# A nanobody interface with a Bacteroidota DUF3791 domain-containing protein

Target sequence: MEREQVGRIRYMVALISEFAKLYGLAPGRAYLYLKRFGGMDYVEEHYEVLHTLSFAEVLSDLSVICQRHGGFLMYDGYAALPRF

Starting nanobody, numbered sequentially along the chain: EVQLVESGGGLVQPGGSLRLSCAASGFTFSSYVMAWFRQAPGKEREFVAESINGVAYVYGASVVGRFTMSRDDSKNTVYLQMNSLRAEDTAVYYCAAQRDDSYDDDFEYWGQGTLVTVSS

This is the structural model for those sequences.
């Protein structure tokens, strides 16, 4: 098993929670958005590098990736972009 | 019994506008994410827009900047304002609903659809 799998799962849960907080979403909505627009695949594929970076860097990457895959999250008509 | 009833489809010229409505009943509307999908002949169903919590909306790349979704919980209704319509927007448009606490990528309820035809 499984210590490394548990570590990956804990990381993904924490990342989804931080994404949800960043955009004011319930965790399930954040997860489904990330899953639908390529964010979860990106994290799974690059975990070995991403988990060594700050959450701010990874959340910024996720926002760009999801938009690139055609998911445009909007608040009151404006694109929801993380602050740099 | 859950019902989603779309309306407002029709024939329109390129560059024109239409407003679709979807009236919902049979569930607690405020507890559901509402979405629009479309399916053109011979194509797979395409995501159009989603109202996550009445303030946050998601749009597909093919419609962002041209379509605006809105939600009115007091009327159990969502709307899709479609502007700058193009021939490629021709499709049957479907309203869909999913509980806001779901982690399932599939929508639970679907309407019958309303046809939008964009042609000269």
């Amino acid at each position: 098993m499984e210590r490394e799998q548990v570590g990956r799962i804990r990381y993904m849960v924490a990342l989804i929670s931080e994404f949800a907080k960043l955009y004011g979403l319930a965790p399930g909505r954040a997860y489904l958005y990330l899953k639908r627009f390529g964010g979860m695949d990106y994290v799974e594929e690059h975990y070995e590098v991403l988990h060594t970076l700050s959450f701010a860097e990874v959340l910024s990457d996720l926002s760009v990736i999801c938009q690139r895959h055609g998911g445009f999250l909007m608040y009151d008509g404006y694109a929801a972009l993380p602050r740099f | 019994e859950v019902q989603l009833v779309e309306s407002g489809g029709g024939l329109v010229q390129p560059g024109g506008s239409l407003r679709l409505s979807c009236a919902a009943s049979g569930f607690t509307f405020s507890s559901y994410v509402m979405a629009w999908f479309r399916q053109a002949p011979g194509k797979e169903r395409e995501f159009v827009a989603e109202s996550i919590n009445g303030v946050a909306y998601v749009y597909g790349a093919s419609v962002v900047g041209r379509f605006t979704m809105s939600r009115d919980d007091s009327k159990n209704t969502v709307y899709l304002q479609m502007n700058s319509l193009r021939a490629e927007d021709t499709a049957v448009y479907y309203c869909a609903a999913q509980r806001d606490d779901s982690y399932d990528d599939d929508f639970e309820y679907w309407g019958q659809g309303t046809l939008v035809t964009v042609s000269s």

The site on the DUF3791 protein combined a helical face, carrying Arg29, Lys35 and Arg36, with a strand running from Gly71 to Met74. The binder's CDR2 paired with that strand through the backbones of Tyr57 and Tyr59. Binder Glu50 and Asp105 formed salt bridges with target Arg36, while Tyr103 in CDR3 lay against the start of the helix.

All structures and binding effects here were computed, and only experiments could confirm them. Each step mutated the parent, meaning the best design up to that point.

## CDR2 and the target strand

With Asn53→Arg/Tyr59→Ile, predicted binding was essentially unchanged. Binder Ile59 kept the backbone hydrogen bond to target Phe72 and the packing against Met74, suggesting that a nonaromatic hydrophobic side chain could serve here. Binder position 53 still only grazed target Gly24. The starting design remained the parent.

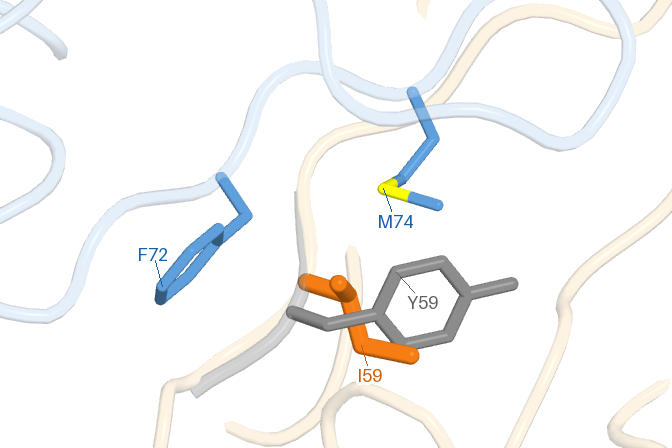
Tyr59→Ile beside target Phe72 and Met74, with the old side chain gray, the new one orange and target residues blue. Dashes in these pictures mark polar contacts in a single prediction; the text follows the consensus of the predictions, so the two can differ.

Val58→Asp/Asp100→Glu was predicted to weaken binding, and no reliable pose emerged. Binder Val58 had rested against target Tyr33, Phe37 and Gly71, whereas Asp100 had hardly reached target Arg29. Placing a carboxylate in that aromatic patch was the likelier problem, although the mutations were not separated.

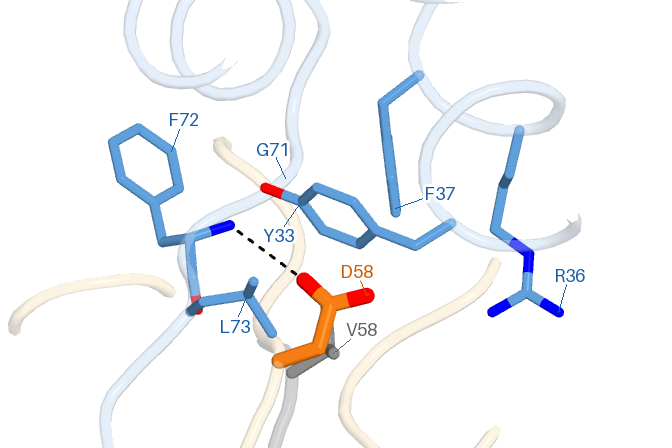
Val58→Asp among target Tyr33, Phe37, Gly71 and Leu73.

Predicted affinity was far lower for Glu50→Lys/Tyr59→Arg, which could not be placed with confidence either. Binder Lys50 would put a positive charge where glutamate had paired with target Arg36, and Arg59 would bring another to the nonpolar contact with target Met74. Either could have been costly.

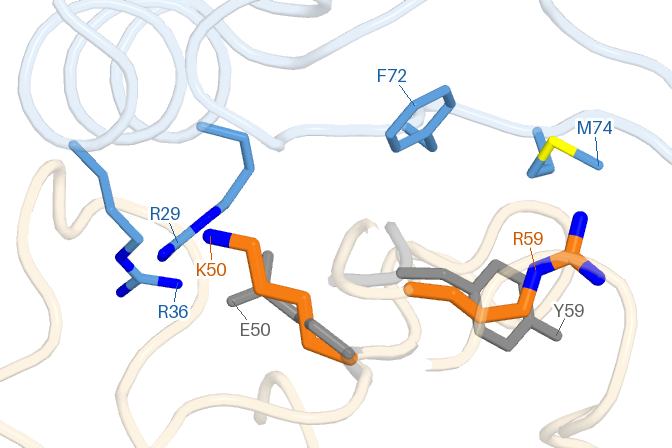
Glu50→Lys/Tyr59→Arg laid onto the parent's pose, near target Arg29, Arg36, Phe72 and Met74.

Tyr59→Pro/Ser102→Ala/Asp104→Ser had a strongly negative predicted effect and left the pose uncertain. Proline lacks an amide hydrogen and restricts the backbone, so it probably disrupted the pairing with target Phe72. The two CDR3 residues had made only glancing contacts, but may have mattered to the loop's shape.

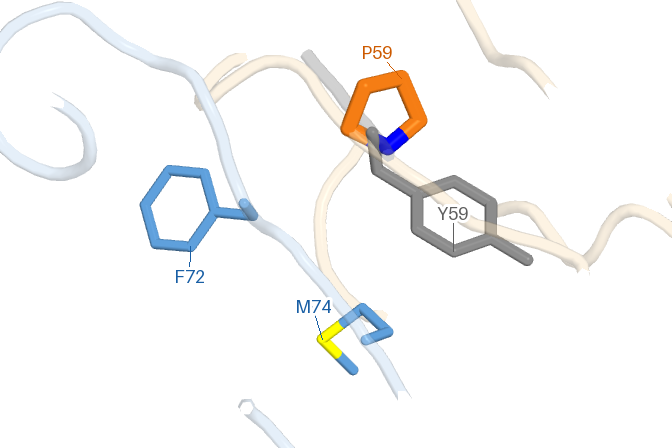
Tyr59→Pro superimposed on the parent's pose, beside target Phe72 and Met74.

## CDR2 and CDR3 around the helix

Gly54→Lys/Asp105→Glu improved predicted binding and became the parent. Binder position 54 had no persistent contact before or after. The longer Glu105 lay against target Lys35, and both salt bridges to target Arg36 disappeared. Meanwhile, binder Ile52 gained contacts with target Tyr33 and Leu73, and Asn53 hydrogen-bonded to the backbone of target Gly24. Better seating of CDR2 may have outweighed the lost charge pairs.

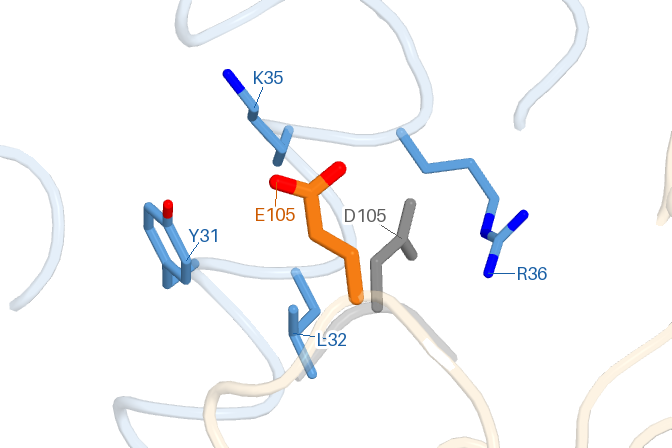
Asp105→Glu beside target Tyr31, Leu32, Lys35 and Arg36.

Asn53→Arg/Tyr57→Met/Ser102→Gly sharply reduced predicted binding. Without a dependable pose, the cause was unclear. The binder lost the asparagine that had just bonded to target Gly24, although arginine had been tolerated there earlier, and glycine may have loosened CDR3.

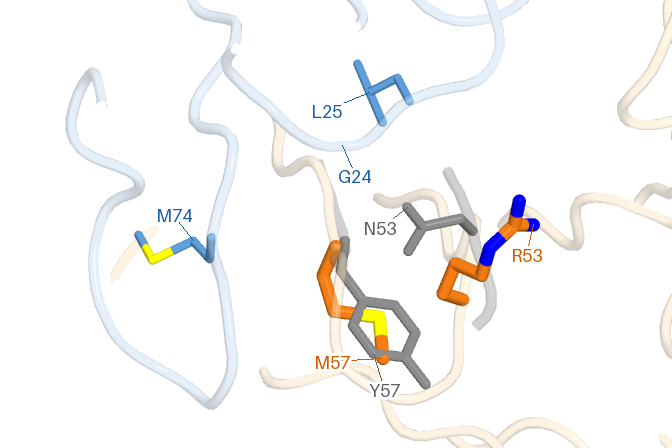
Asn53→Arg and Tyr57→Met with target Gly24, Leu25 and Met74.

The predicted effect of Val58→Met/Tyr59→Met was about neutral, so the parent stayed. Binder Met58 kept target Tyr33 but exchanged Phe37 and Gly71 for Arg29 and Leu73. Binder Met59 held its backbone bond and lost its packing on target Met74, which binder Tyr57 and Val64 picked up. This surface seemed to accept more than one hydrophobic arrangement.

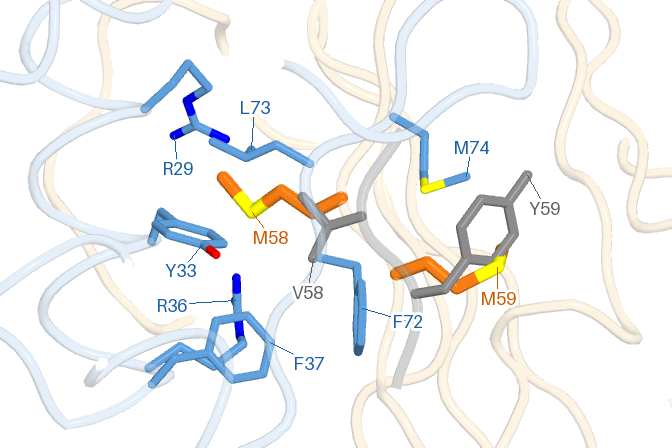
Val58→Met/Tyr59→Met among target Arg29, Tyr33, Phe37, Phe72, Leu73 and Met74.

Tyr57→His/Ser102→Thr/Tyr103→His lowered predicted affinity. Binder Tyr103 had covered target Pro27, Gly28 and Tyr31 and hydrogen-bonded to the Gly28 backbone; the smaller histidine merely brushed Leu32. Binder His57 preserved the strand pairing and Thr102 stayed peripheral, making the uncovered helix a plausible cause, though the recently gained Ile52 and Asn53 contacts also vanished.

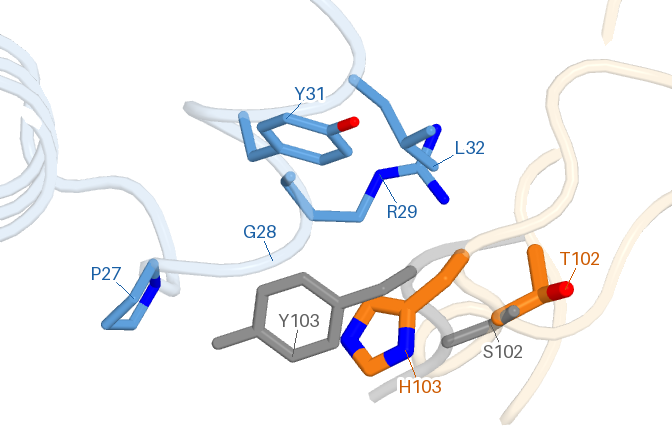
Ser102→Thr and Tyr103→His near target Pro27, Gly28, Tyr31 and Leu32.

For Tyr57→Phe/Phe107→Val, predicted binding was greatly reduced. Binder Phe57 retained the backbone bond to target Met74, but Val107 lost the ring's light contact with target Arg36, and Ile52 drew away from target Tyr33 and Leu73. Binder Glu50 regained its salt bridge. These modest shifts hardly explained so large a drop; perhaps bulk at position 107 supported CDR3.

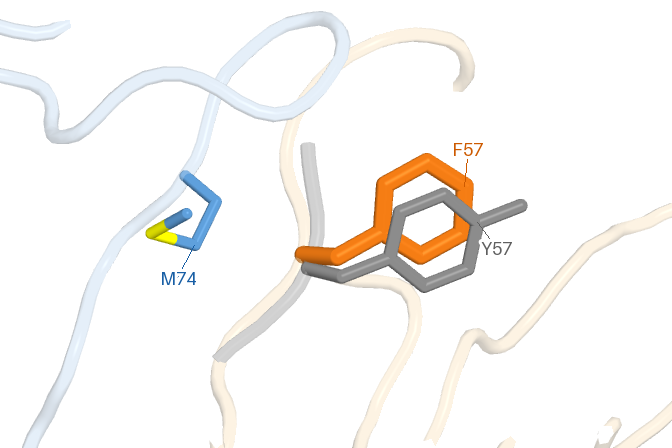
Tyr57→Phe beside target Met74.

Val33→Thr/Tyr57→Lys/Phe107→Trp was predicted to strengthen binding, and all three mutations were carried forward. Binder Thr33 in CDR1 still met target Arg29, and Lys57 kept the backbone bond to target Met74. Binder Trp107 now packed against target Arg36, whose salt bridge with binder Glu50 returned. A broad indole suits an arginine's flat guanidinium group, which may have helped, but its contribution was not isolated.

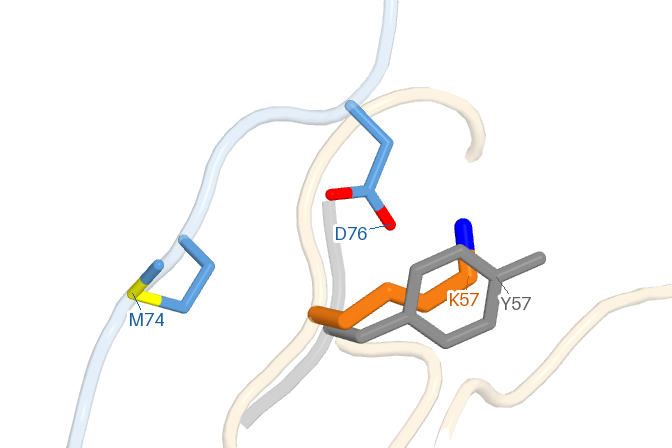
Tyr57→Lys near target Met74 and Asp76.

## The edges of the site

Tyr59→Ser/Glu105→Ser gave much lower predicted affinity. Binder Ser59 maintained the backbone bond to target Phe72 but no longer covered Met74, while Ser105 gave up packing on target Lys35 and a backbone hydrogen bond with Arg36. The binder's Glu50 salt bridge also went. Strand pairing apparently could not make up for side chains this short.

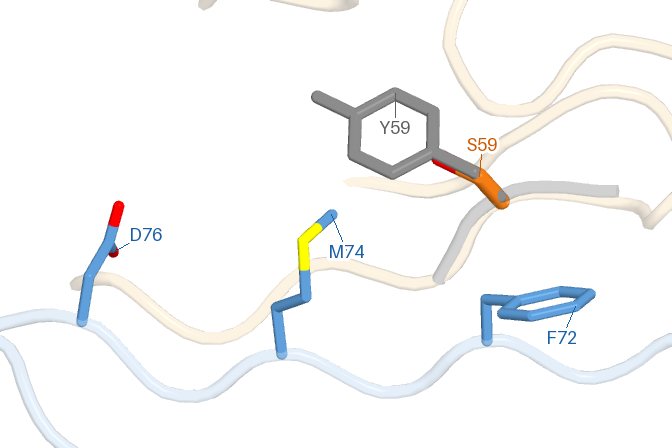
Tyr59→Ser with target Phe72, Met74 and Asp76.

The predicted effect of Ser102→Tyr/Asp104→His was strongly negative. Binder Tyr102 gained a backbone hydrogen bond with target Arg29 and His104 remained marginal, but neighbouring Tyr103 slipped off target Pro27. Added bulk may have displaced the loop, and removing an acid near target Arg36 may have added to the cost.

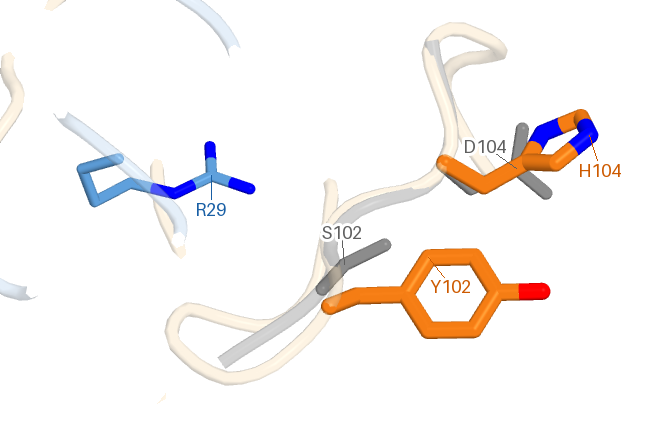
Ser102→Tyr/Asp104→His with target Arg29.

## The surface between helix and strand

Ile52→Ser/Glu105→Asp reduced predicted binding. Binder Ile52 had touched target Leu25, Arg29 and Tyr33, whereas serine reached only Arg29. Binder Asp105 recovered its salt bridge with target Arg36, but Asn53 lost its hydrogen bond and Val58 lost target Gly71 and Leu73.

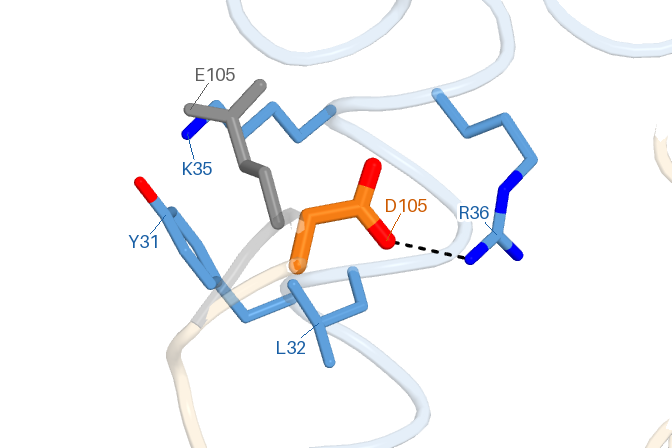
Glu105→Asp near target Leu32, Lys35 and Arg36.

Ile52→Val/Glu105→Asp left predicted binding roughly unchanged and was not adopted. Binder Val52 also packed only on target Arg29, and Asp105 again paired with target Arg36, but the Asn53 and Val58 contacts survived. Because this variant differed from the previous one only at position 52, valine was favored over serine in this setting, perhaps because it kept CDR2 seated.

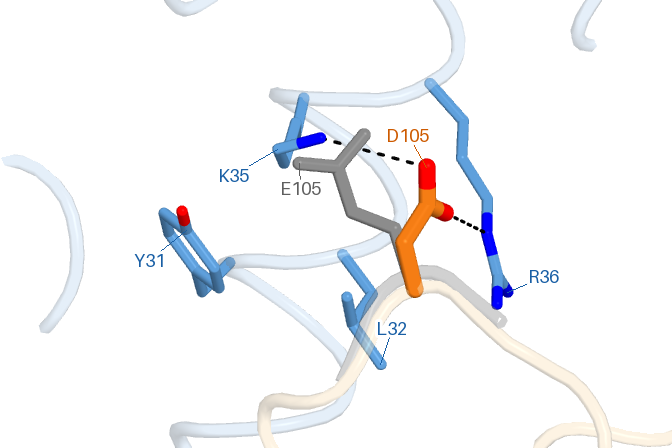
Glu105→Asp alongside target Tyr31, Leu32, Lys35 and Arg36.

Thr33→Asn/Ile52→Trp/Tyr103→Phe was predicted to weaken binding severely. Binder Trp52 added target Phe19, Tyr23 and Leu73 to the old contacts, and Asn33 stayed on target Arg29. However, binder Phe103, lacking the hydroxyl, lost the hydrogen bond to target Gly28, and Asn53 lost its bond to target Gly24. The large indole may have made its extra contacts by crowding the site.

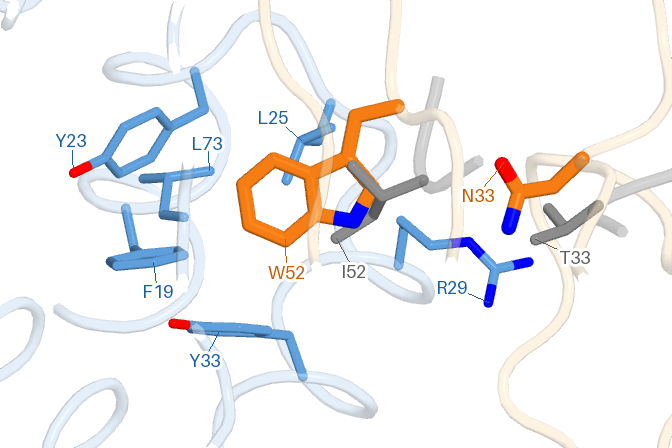
Thr33→Asn and Ile52→Trp among target Phe19, Tyr23, Leu25, Arg29, Tyr33 and Leu73.

With Ile52→Ser/Ala56→Ile, predicted affinity was higher, giving a new parent. Binder Ala56 had touched only target Tyr75; isoleucine also reached Tyr23, Leu25 and Leu73. Binder Ser52 again kept only target Arg29. Since serine had fared poorly earlier, the likeliest reading was that Ile56 more than compensated by covering this hydrophobic patch, although it was never tested alone.

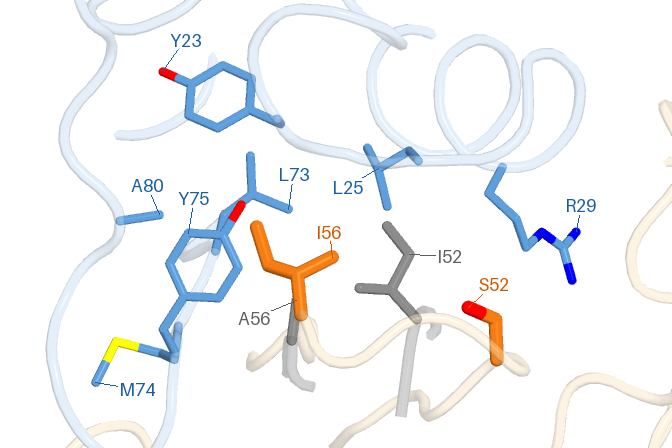
Ile52→Ser/Ala56→Ile with target Tyr23, Leu25, Arg29, Leu73 and Tyr75.

## The start of the helix

Tyr59→Asn/Tyr103→Leu greatly reduced predicted binding. Binder Asn59 lost both the backbone bond to target Phe72 and the packing on Met74, while Leu103 no longer reached target Pro27. Binder Ser52 and Ile56 shed contacts too, suggesting that the disturbance spread along CDR2.

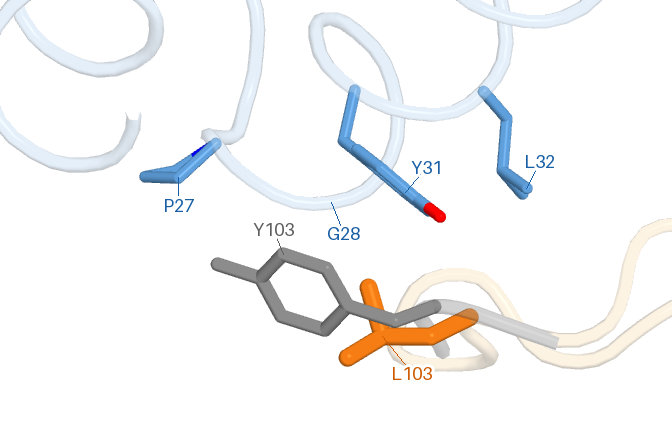
Tyr103→Leu beside target Pro27, Gly28, Tyr31 and Leu32.

Thr33→Gln/Tyr103→Trp had a large negative predicted effect. Binder Trp103 retained the tyrosine's packing and added target Ile16. Binder Gln33, however, lacked the hydrogen bond that threonine made to target Arg29 in this parent, and binder Gln98 stopped packing against that arginine. Either the disturbed polar contact or the larger ring could have been responsible.

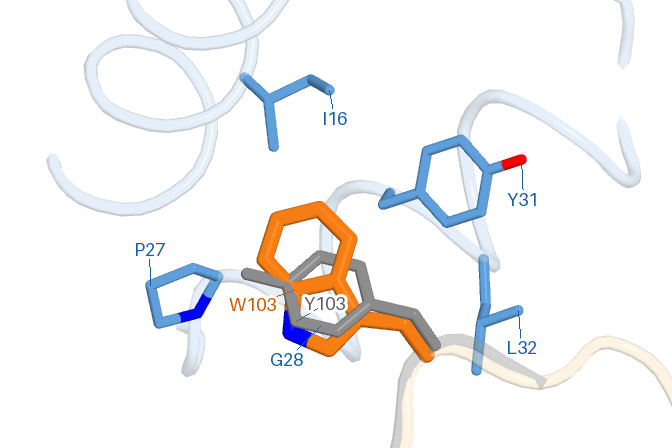
Tyr103→Trp beside target Ile16, Pro27, Gly28 and Tyr31.

## The whole interface

The best design carried Val33→Thr/Ile52→Ser/Gly54→Lys/Ala56→Ile/Tyr57→Lys/Asp105→Glu/Phe107→Trp. Its predicted binding was much improved over the start, and its interface was modelled with confidence.

Final sequence: EVQLVESGGGLVQPGGSLRLSCAASGFTFSSYTMAWFRQAPGKEREFVAESSNKVIKVYGASVVGRFTMSRDDSKNTVYLQMNSLRAEDTAVYYCAAQRDDSYDEDWEYWGQGTLVTVSS

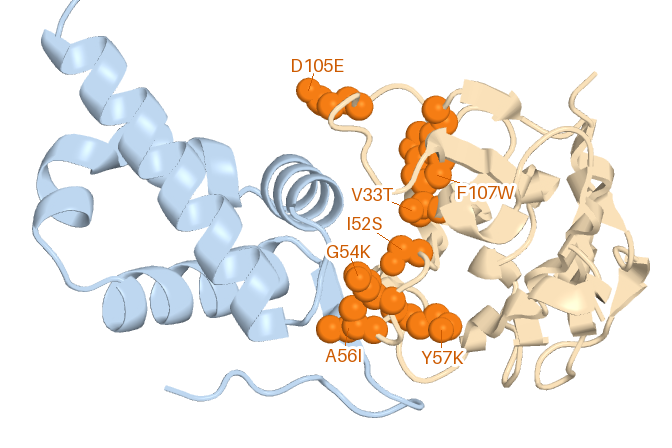
The final complex, with the target pale blue, the binder pale orange and side chains that differ from the start as orange spheres.

The predictions favored a binder whose backbone at positions 57, 59 and 61 paired with target Met74, Phe72 and Gly70, supported by hydrophobic side chains. These were isoleucine at 56 over target Tyr23, Leu25, Leu73 and Tyr75, valine or methionine at 58, and tyrosine or a sizeable nonpolar residue at 59. Serine at binder position 52 was favored only alongside Ile56.

On the helix, the preferred arrangement surrounded target Arg29 with binder Thr33, Glu50 and Gln98, set Glu105 against target Lys35, and laid Tyr103 over target Pro27, Gly28 and Tyr31, with an aromatic residue retained at binder position 107. The predictions argued against a positive charge at binder position 50, an acid at 58, proline or strongly polar residues at 59, and replacing Ser102 or Tyr103. Each of these preferences was inferred from mutations made in combination.